Researcher: Which surface of the target does this nanobody cover?

Modeller: The target is a DUF493 domain-containing protein from Flavobacteriia. The nanobody covers one face of its N-terminal helix, its hydrophobic C-terminal tail and part of the neighbouring strands. Every structure and change in binding here comes from computation, not measurement.

Researcher: The target sequence is: MSEENKNQEQKTEEFYIKLKEELNKVEEFPKDFTYKFILPTDNQKIAELKKVFDGARAQFQNRESKNGKYTSITAVIYALDADQVIHYYKKAGEIEGIIML

The starting nanobody, numbered sequentially rather than by an antibody scheme, is: QLQLVESGGGLVQAGGSLRLSCTASGFALLMGWFRQGPGKEREFVASISGSRGTTYYADSVKGRFTISRDNAKNTLYLQMNSLKSEDTAVYYCAAWRPARSSDLNEPDYWGKGTRVTVSS

Predicted complex (target, then binder):
């Protein structure tokens, strides 16, 4: 593993530690948790994102932007705790070009 | 409540460079910059994800501006090179928070802005 990849993995993990802390401050689990994602309109990338949630029985709603260049995807899961929420953020975050809101 | 404080604005000649900073008081999934030029609507400039540092740029600034962030310091940067008079604007730091129903064009939090004037 290159030094650059090792540094990026450490930065990514530190980010998710902070995200977990924030989620535990503002949310009471279990609850229905809503993710919002934006991707370039690309059926393959949208399918990749939906596959991330195969184990979660997620409910999806898609909406294309005005010019059709981007697709907004809302995913709702019944989340048991912040760790479950983070699991799906981590997997979704690996998709090239994804914006997580 | 998230607070965003920008700095680094000023007067610069066309072709010059300027670096903006924004310090956030807490966590954000996505951070970015918007700007509002004289007589114009506020427009997106750039954003950067906190997770993997993925960047997104408006077409008008691609290749000239570089966004970056330091998650440990909760600080966002915008390096602006090859500045043009059209880049004259108030630049706003922006942040999106997790679990909020927000639009990409409607950040949850805004800074007060920092003025950049590019003279010809």
């Amino acid at each position: 593993m290159s030094e650059e990849n090792k540094n990026q993995e450490q930065k990514t993990e530190e980010f998710y530690i902070k995200l977990k802390e924030e989620l535990n401050k503002v949310e009471e689990f279990p609850k229905d948790f809503t993710y919002k994602f934006i991707l370039p309109t690309d059926n393959q990338k949208i399918a990749e994102l939906k596959k991330v949630f195969d184990g979660a029985r997620a409910q999806f709603q898609n909406r294309e932007s005005k010019n059709g260049k981007y697709t907004s995807i809302t995913a709702v899961i019944y989340a048991l705790d912040a760790d479950q929420v983070i699991h799906y953020y981590k997997k979704a975050g690996e998709i090239e070009g994804i914006i997580m809101l | 409540q998230l607070q965003l404080v920008e700095s680094g604005g000023g007067l610069v000649q066309a072709g010059g460079s300027l670096r903006l900073s924004c310090t956030a008081s807490g966590f954000a999934l996505l951070m970015g910059w918007f700007r509002q030029g004289p007589g114009k609507e506020r427009e997106f400039v750039a954003s950067i994800s906190g997770s993997r540092g993925t960047t997104y740029y408006a077409d008008s600034v691609k290749g000239r501006f570089t966004i970056s962030r330091d998650n440990a310091k909760n600080t966002l940067y915008l390096q602006m090179n090859s500045l043009k008079s059209e880049d004259t604007a108030v630049y706003y730091c922006a942040a999106w928070r997790p679990a909020r129903s927000s639009d990409l064009n409607e950040p949850d939090y805004w800074g007060k802005g920092t003025r950049v004037t590019v003279s010809s």

The first step is S51R. Binder Ser51 makes a backbone hydrogen bond to target Thr12 and rests against Phe15 and Tyr16. Would the variant bind more weakly than the starting design, or more strongly?

Modeller: More weakly, by prediction, and it has no reliable pose. Arginine is probably too long to sit so near the helix. The starting design remains the incumbent, the best so far, on which the next mutation is made.

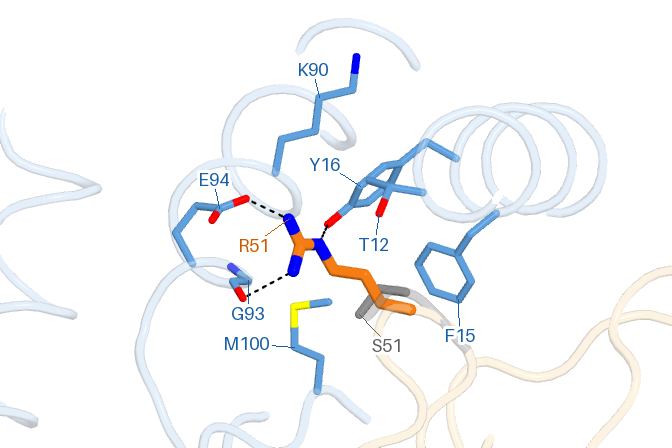
S51R near target Thr12, Phe15 and Tyr16, with the old side chain gray, the new one orange and target residues blue. Each close-up shows one of several predicted models, with close polar atoms joined by dashes; the text follows the consensus of the predictions, so the two can differ.

Researcher: Binder Ser101 only grazes target Lys36. Verdict on S101W?

Modeller: Predicted detrimental. The tryptophan lies against target Thr34 and Thr74, but binder Leu104 loses target Ile99. Accommodating the ring may shift the loop, costing more than it gains.

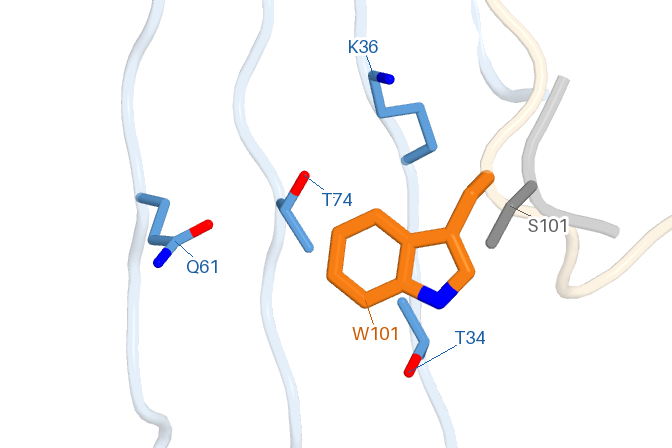
S101W beside target Thr34, Lys36 and Thr74.

Researcher: Binder Gly50 just brushes target Phe15. Does G50P do anything to binding at all?

Modeller: Yes, it greatly weakens predicted binding, leaving no dependable pose. Proline restricts the backbone and removes its amide hydrogen, which could disturb neighbouring binder Ser51.

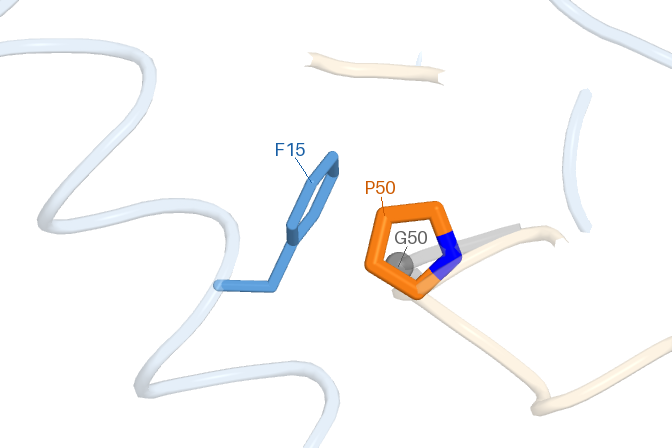
G50P beside target Phe15.

Researcher: G50W changes that same glycine, alongside Y56V. Binder Tyr56 hydrogen-bonds to the backbone of target Gly97 and leans on Ile99. Does the pair weaken or strengthen the grip?

Modeller: It weakens the predicted grip, and placement is uncertain. Tryptophan may crowd the helix, while valine lacks tyrosine's reach and hydroxyl. Either could be responsible.

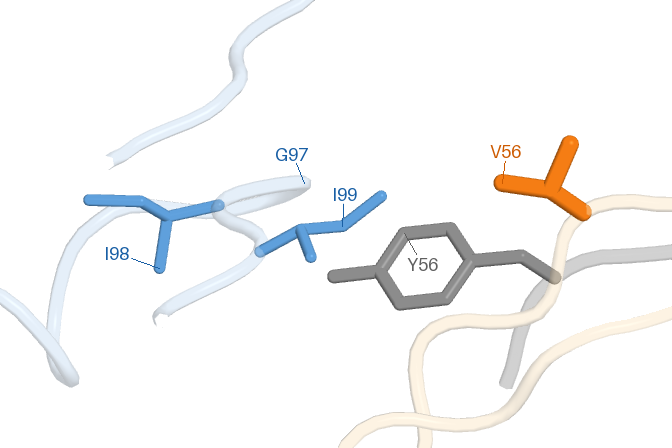
Y56V beside target Gly97, Ile98 and Ile99.

Researcher: Binder Leu29 sits among target Phe15, Leu19, Tyr89, Met100 and Leu101, while binder Asp103 skims that same Leu101. Choose one label for L29F with D103S: beneficial, detrimental or neutral.

Modeller: Beneficial in the prediction, so both enter the incumbent. Phe29 keeps the same partners and Ser103 stays marginal, although binder Leu30 loses target Ile99. The larger ring plausibly fills the hydrophobic pocket between helix and tail better, but this step cannot separate the mutations.

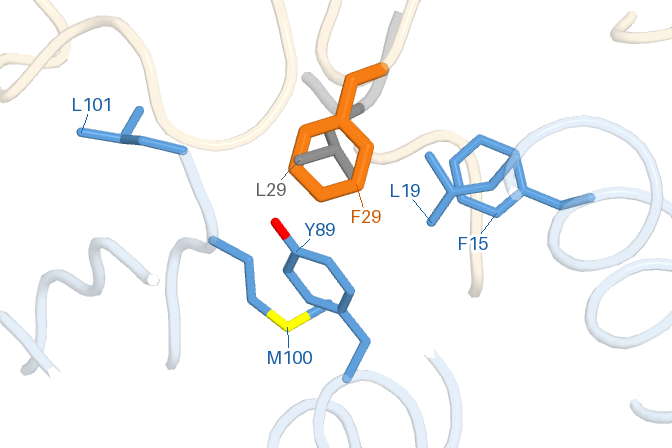
L29F among target Phe15, Leu19, Tyr89, Met100 and Leu101.

Researcher: Binder Ser102 lightly touches target Lys36, Ser72 and Leu101. Would S102D bind more weakly than the incumbent, or more strongly?

Modeller: More weakly, as computed. Asp102 forms a salt bridge with target Arg63, and binder Tyr56 gains a hydrogen bond to the backbone of target Ile98. Those gains do not explain the decline; perhaps stripping water from the charge costs too much.

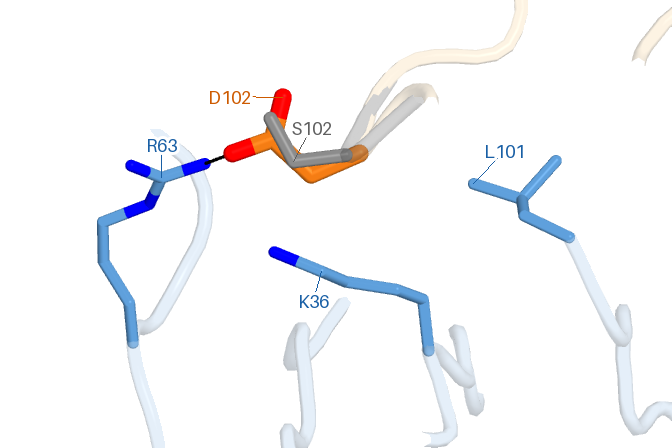
S102D near target Lys36, Arg63 and Leu101.

Researcher: Binder Phe27 lies along target Phe15, Lys18, Leu19 and Glu22, while binder Ser101 grazes target Lys36 and Leu101. Verdict on F27K with S101L?

Modeller: Predicted strongly detrimental, with no trustworthy pose. Replacing an aromatic ring with a charged chain probably sacrifices packing on the helix, though the leucine may contribute.

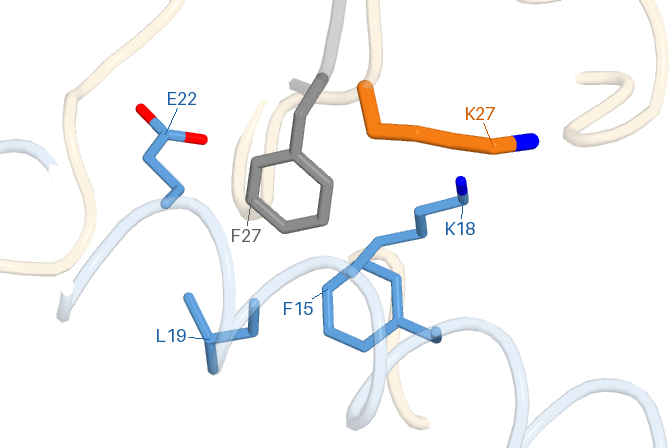
F27K against target Phe15, Lys18, Leu19 and Glu22.

Researcher: F27M and F29Y change the binder's ring on the helix and its ring in the pocket. Do they affect binding at all?

Modeller: Yes, they are expected to weaken it severely, and no clear pose emerges. Methionine gives up a flat packing face, and tyrosine may bury a hydroxyl without a partner. Their separate effects are unknown.

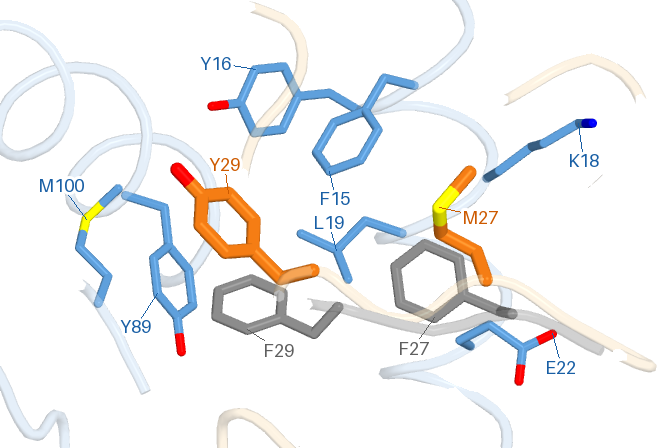
F29Y and F27M near target Phe15, Leu19, Glu22 and Tyr89.

Researcher: Binder Ala99 contacts target Phe33 and shares a backbone-to-backbone hydrogen bond with target Leu101. Does A99G loosen or tighten the grip?

Modeller: It tightens the predicted grip and joins the incumbent. Gly99 only skirts target Thr34, Tyr89 and Leu101, but binder Arg52 gains a salt bridge with target Glu9. Losing the methyl group may let the whole binder settle differently.

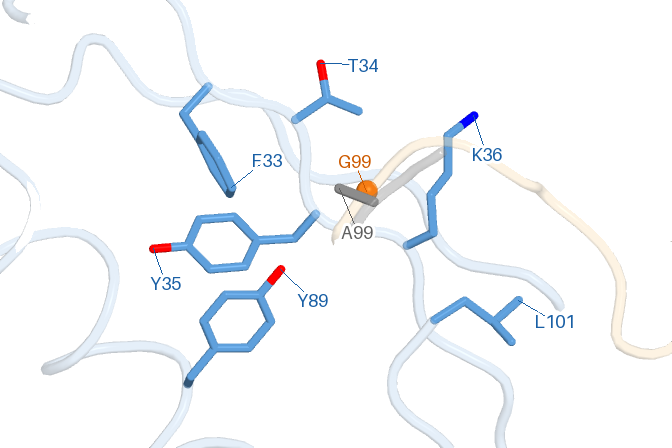
A99G near target Phe33, Thr34, Tyr89 and Leu101.

Researcher: S51L replaces the binder serine against target Thr12, Phe15 and Tyr16, and G99V replaces that lightly touching glycine. Is the pair beneficial, detrimental or neutral?

Modeller: Very detrimental by prediction, without a credible pose. Both add bulk where small residues seem preferred, so crowding at either site could explain it.

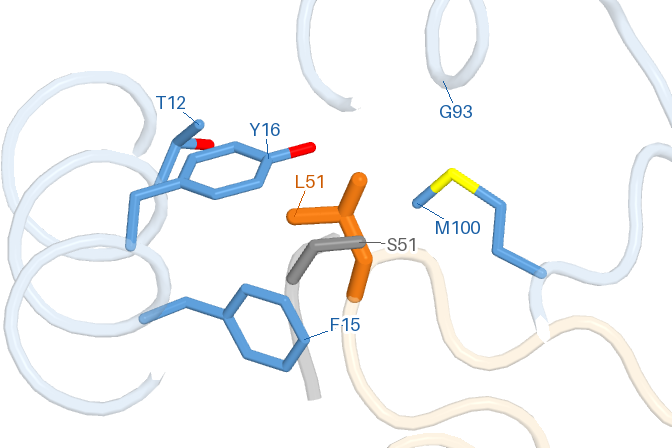
S51L near target Thr12, Phe15 and Tyr16.

Researcher: Binder Trp96 rests on target Leu101, which binder Gly99 also brushes. Would W96S with G99E bind more weakly than the incumbent, or more strongly?

Modeller: Far more weakly, the prediction says, and its placement is unresolved. Serine probably uncovers the target leucine, while glutamate brings bulk and charge to an apparently tight spot. Neither can be blamed alone.

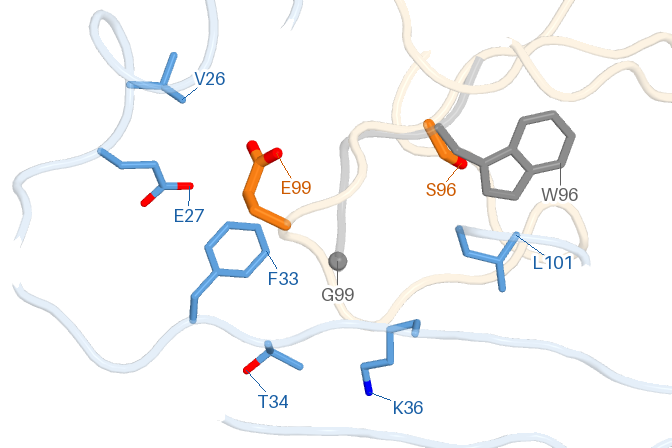
G99E and W96S laid onto the earlier design's pose, near target Val26, Phe33 and Leu101.

Researcher: Binder Arg97 makes only glancing contact with target Val26 and Leu101. Verdict on R97E?

Modeller: Predicted strongly beneficial, and it is carried forward. Glu97 hardly reaches target Leu101, so direct contacts do not explain the gain. Reversing the charge might alter longer-range electrostatics or the loop's preferred shape.

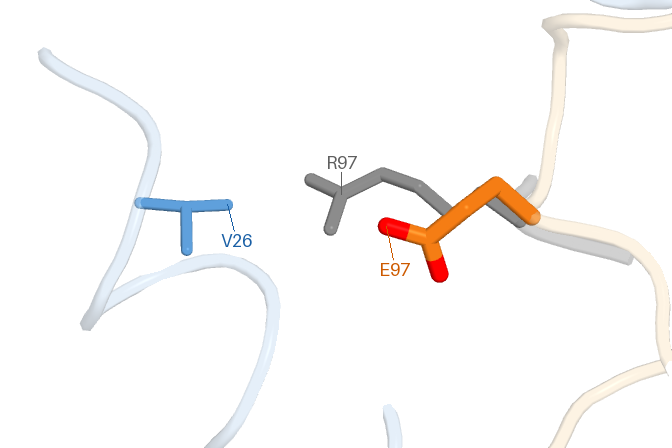
R97E near target Val26.

Researcher: Binder Ser102 now hydrogen-bonds to target Lys36, and binder Ser103 skims target Ile38 and Leu101. Does S102K with S103Y do anything to binding?

Modeller: Yes, predicted binding falls sharply. Tyr103 lies against target Arg63 and hydrogen-bonds to it, but Lys102 loses the bond to target Lys36. That loss, plus repulsion between the lysines, may outweigh the new contact, though the tyrosine's bulk could also hurt.

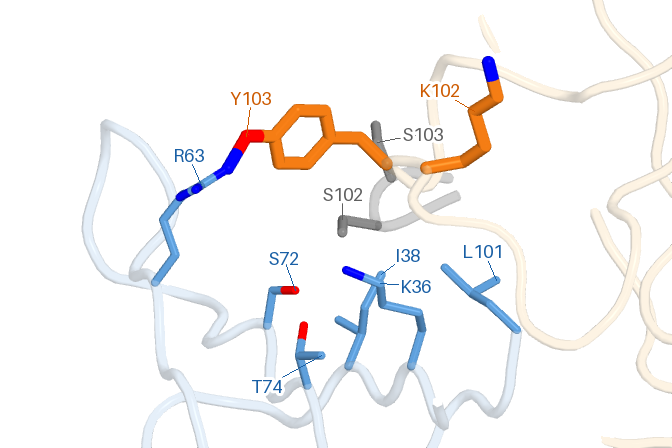
S102K and S103Y near target Lys36, Ile38 and Arg63.

Researcher: F29P changes the binder's ring in the hydrophobic pocket, and S103R its serine at the edge of target Ile38 and Leu101. Do they weaken or strengthen the grip?

Modeller: They greatly weaken the modelled grip, with no convincing pose. Proline likely leaves the pocket underfilled and distorts the loop. Arginine's share is unknown.

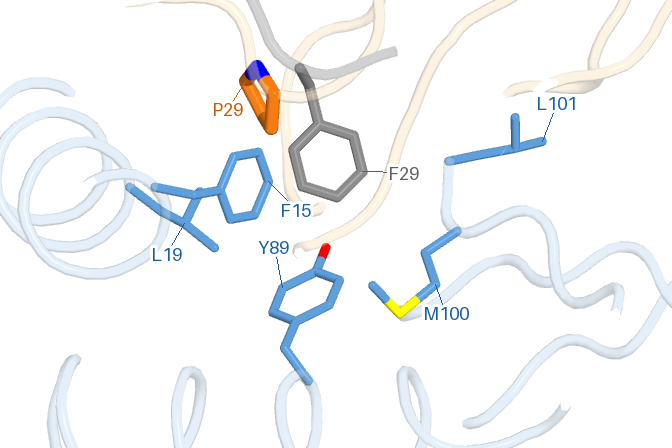
F29P among target Phe15, Leu19, Tyr89, Met100 and Leu101.

Researcher: Binder Phe27 still spans target Phe15, Lys18, Leu19 and Glu22, with binder Gly50 just reaching that Phe15. Which label fits F27W with G50M: beneficial, detrimental or neutral?

Modeller: Strongly detrimental, as predicted. Trp27 keeps target Phe15 and Leu19 but loses Lys18 and Glu22, while Met50 presses on Phe15. Elsewhere, binder Phe29 gains target Tyr16, binder Leu30 gains target Leu101, and binder Arg52 hydrogen-bonds to the backbone of target Gly93. The larger side chains may force a poorer seating despite these additions.

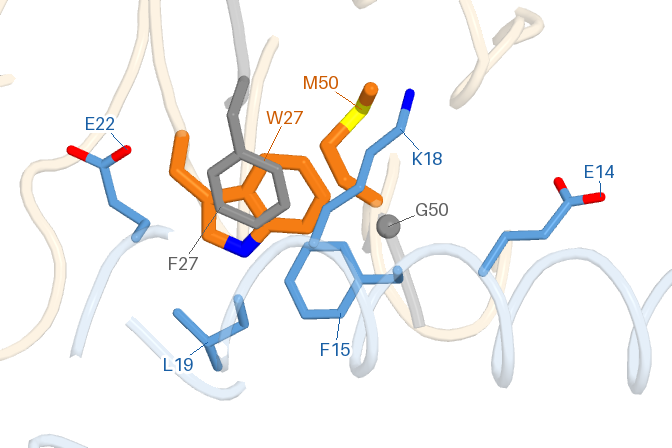
F27W and G50M beside target Phe15, Lys18, Leu19 and Glu22.

Researcher: Binder Arg52 has its salt bridge with target Glu9. Would R52T bind more weakly than the incumbent, or more strongly?

Modeller: Much more weakly, by prediction. Thr52 rests on target Gly93, and the bridge is gone, as is the bond from binder Ser102 to target Lys36. Binder Phe29 and Leu30 again pick up target Tyr16 and Leu101, respectively. Arginine's reach and charge probably anchor this end of the interface.

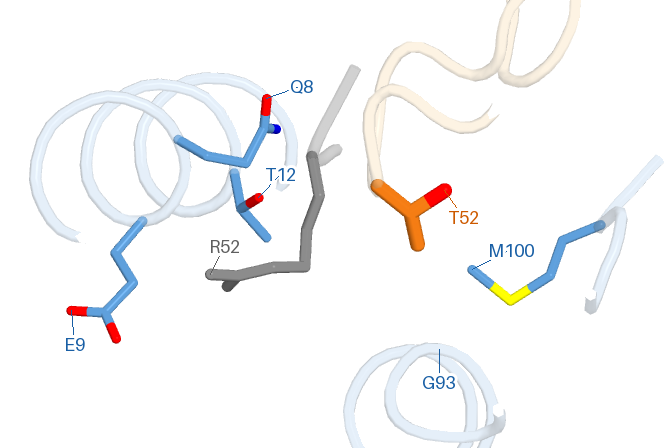
R52T near target Glu9, Thr12 and Gly93.

Researcher: Binder Ser51 still bonds to target Thr12 and contacts Phe15 and Tyr16, while binder Ser103 grazes target Ile38 and Leu101. Verdict on S51G with S103D?

Modeller: Predicted neutral, so the incumbent stays. Gly51 loses the packing but keeps the backbone bond, which needs no side chain, and Asp103 only brushes target Leu101. Binder Leu30 gains that leucine, and binder Asn71 gains a backbone hydrogen bond to target Lys18, possibly compensating. Smallness seems to matter more at position 51 than serine's hydroxyl.

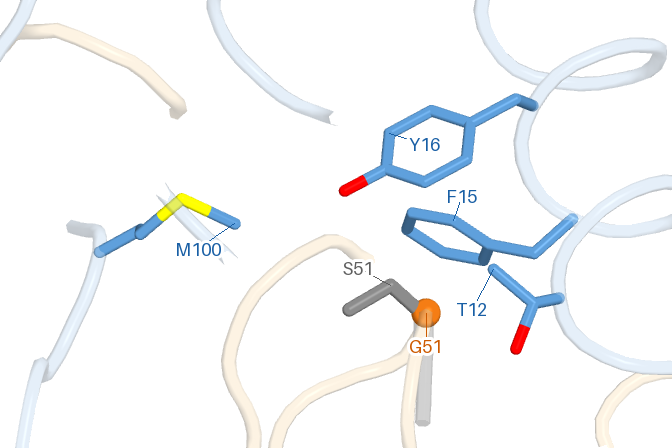
S51G near target Thr12, Phe15 and Tyr16.

Researcher: Which design is best overall?

Modeller: The one carrying L29F, R97E, A99G and D103S. It is predicted to bind far better than the start, and its interface is modelled with confidence. Its sequence is: QLQLVESGGGLVQAGGSLRLSCTASGFAFLMGWFRQGPGKEREFVASISGSRGTTYYADSVKGRFTISRDNAKNTLYLQMNSLKSEDTAVYYCAAWEPGRSSSLNEPDYWGKGTRVTVSS

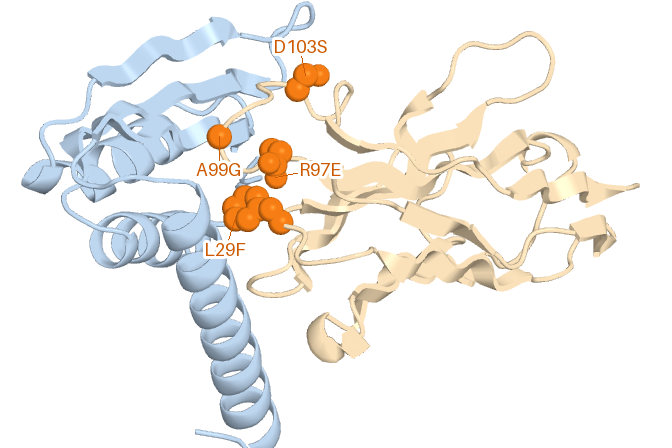
The final complex, with the target pale blue, the binder pale orange and side chains that differ from the start as orange spheres.

Researcher: What does this target want from a binder?

Modeller: The predictions favor a hydrophobic centre, with binder Phe27 along the target helix and Phe29 in the pocket of target Phe15, Leu19, Tyr89, Met100 and Leu101. Binder Trp96 covers target Leu101, while binder Tyr56 and Leu104 meet target Ile99.

Around that centre they favor polar links: binder Arg52 to target Glu9, binder Ser102 to target Lys36, and binder Tyr56 to target Tyr70. Binder positions 51 and 99 do best small, their backbones bonding to target Thr12 and Leu101, respectively, in the final design. Glutamate is preferred to arginine at binder position 97, for reasons the contacts leave open.

They disfavor bulk at binder positions 50, 51, 99 and 101, proline at 50, either charge at 102, threonine at 52, and the replacements tried for the two phenylalanines, although several of these lessons rest on paired mutations. New contacts at the rim generally fail to improve predicted binding when they cost established ones.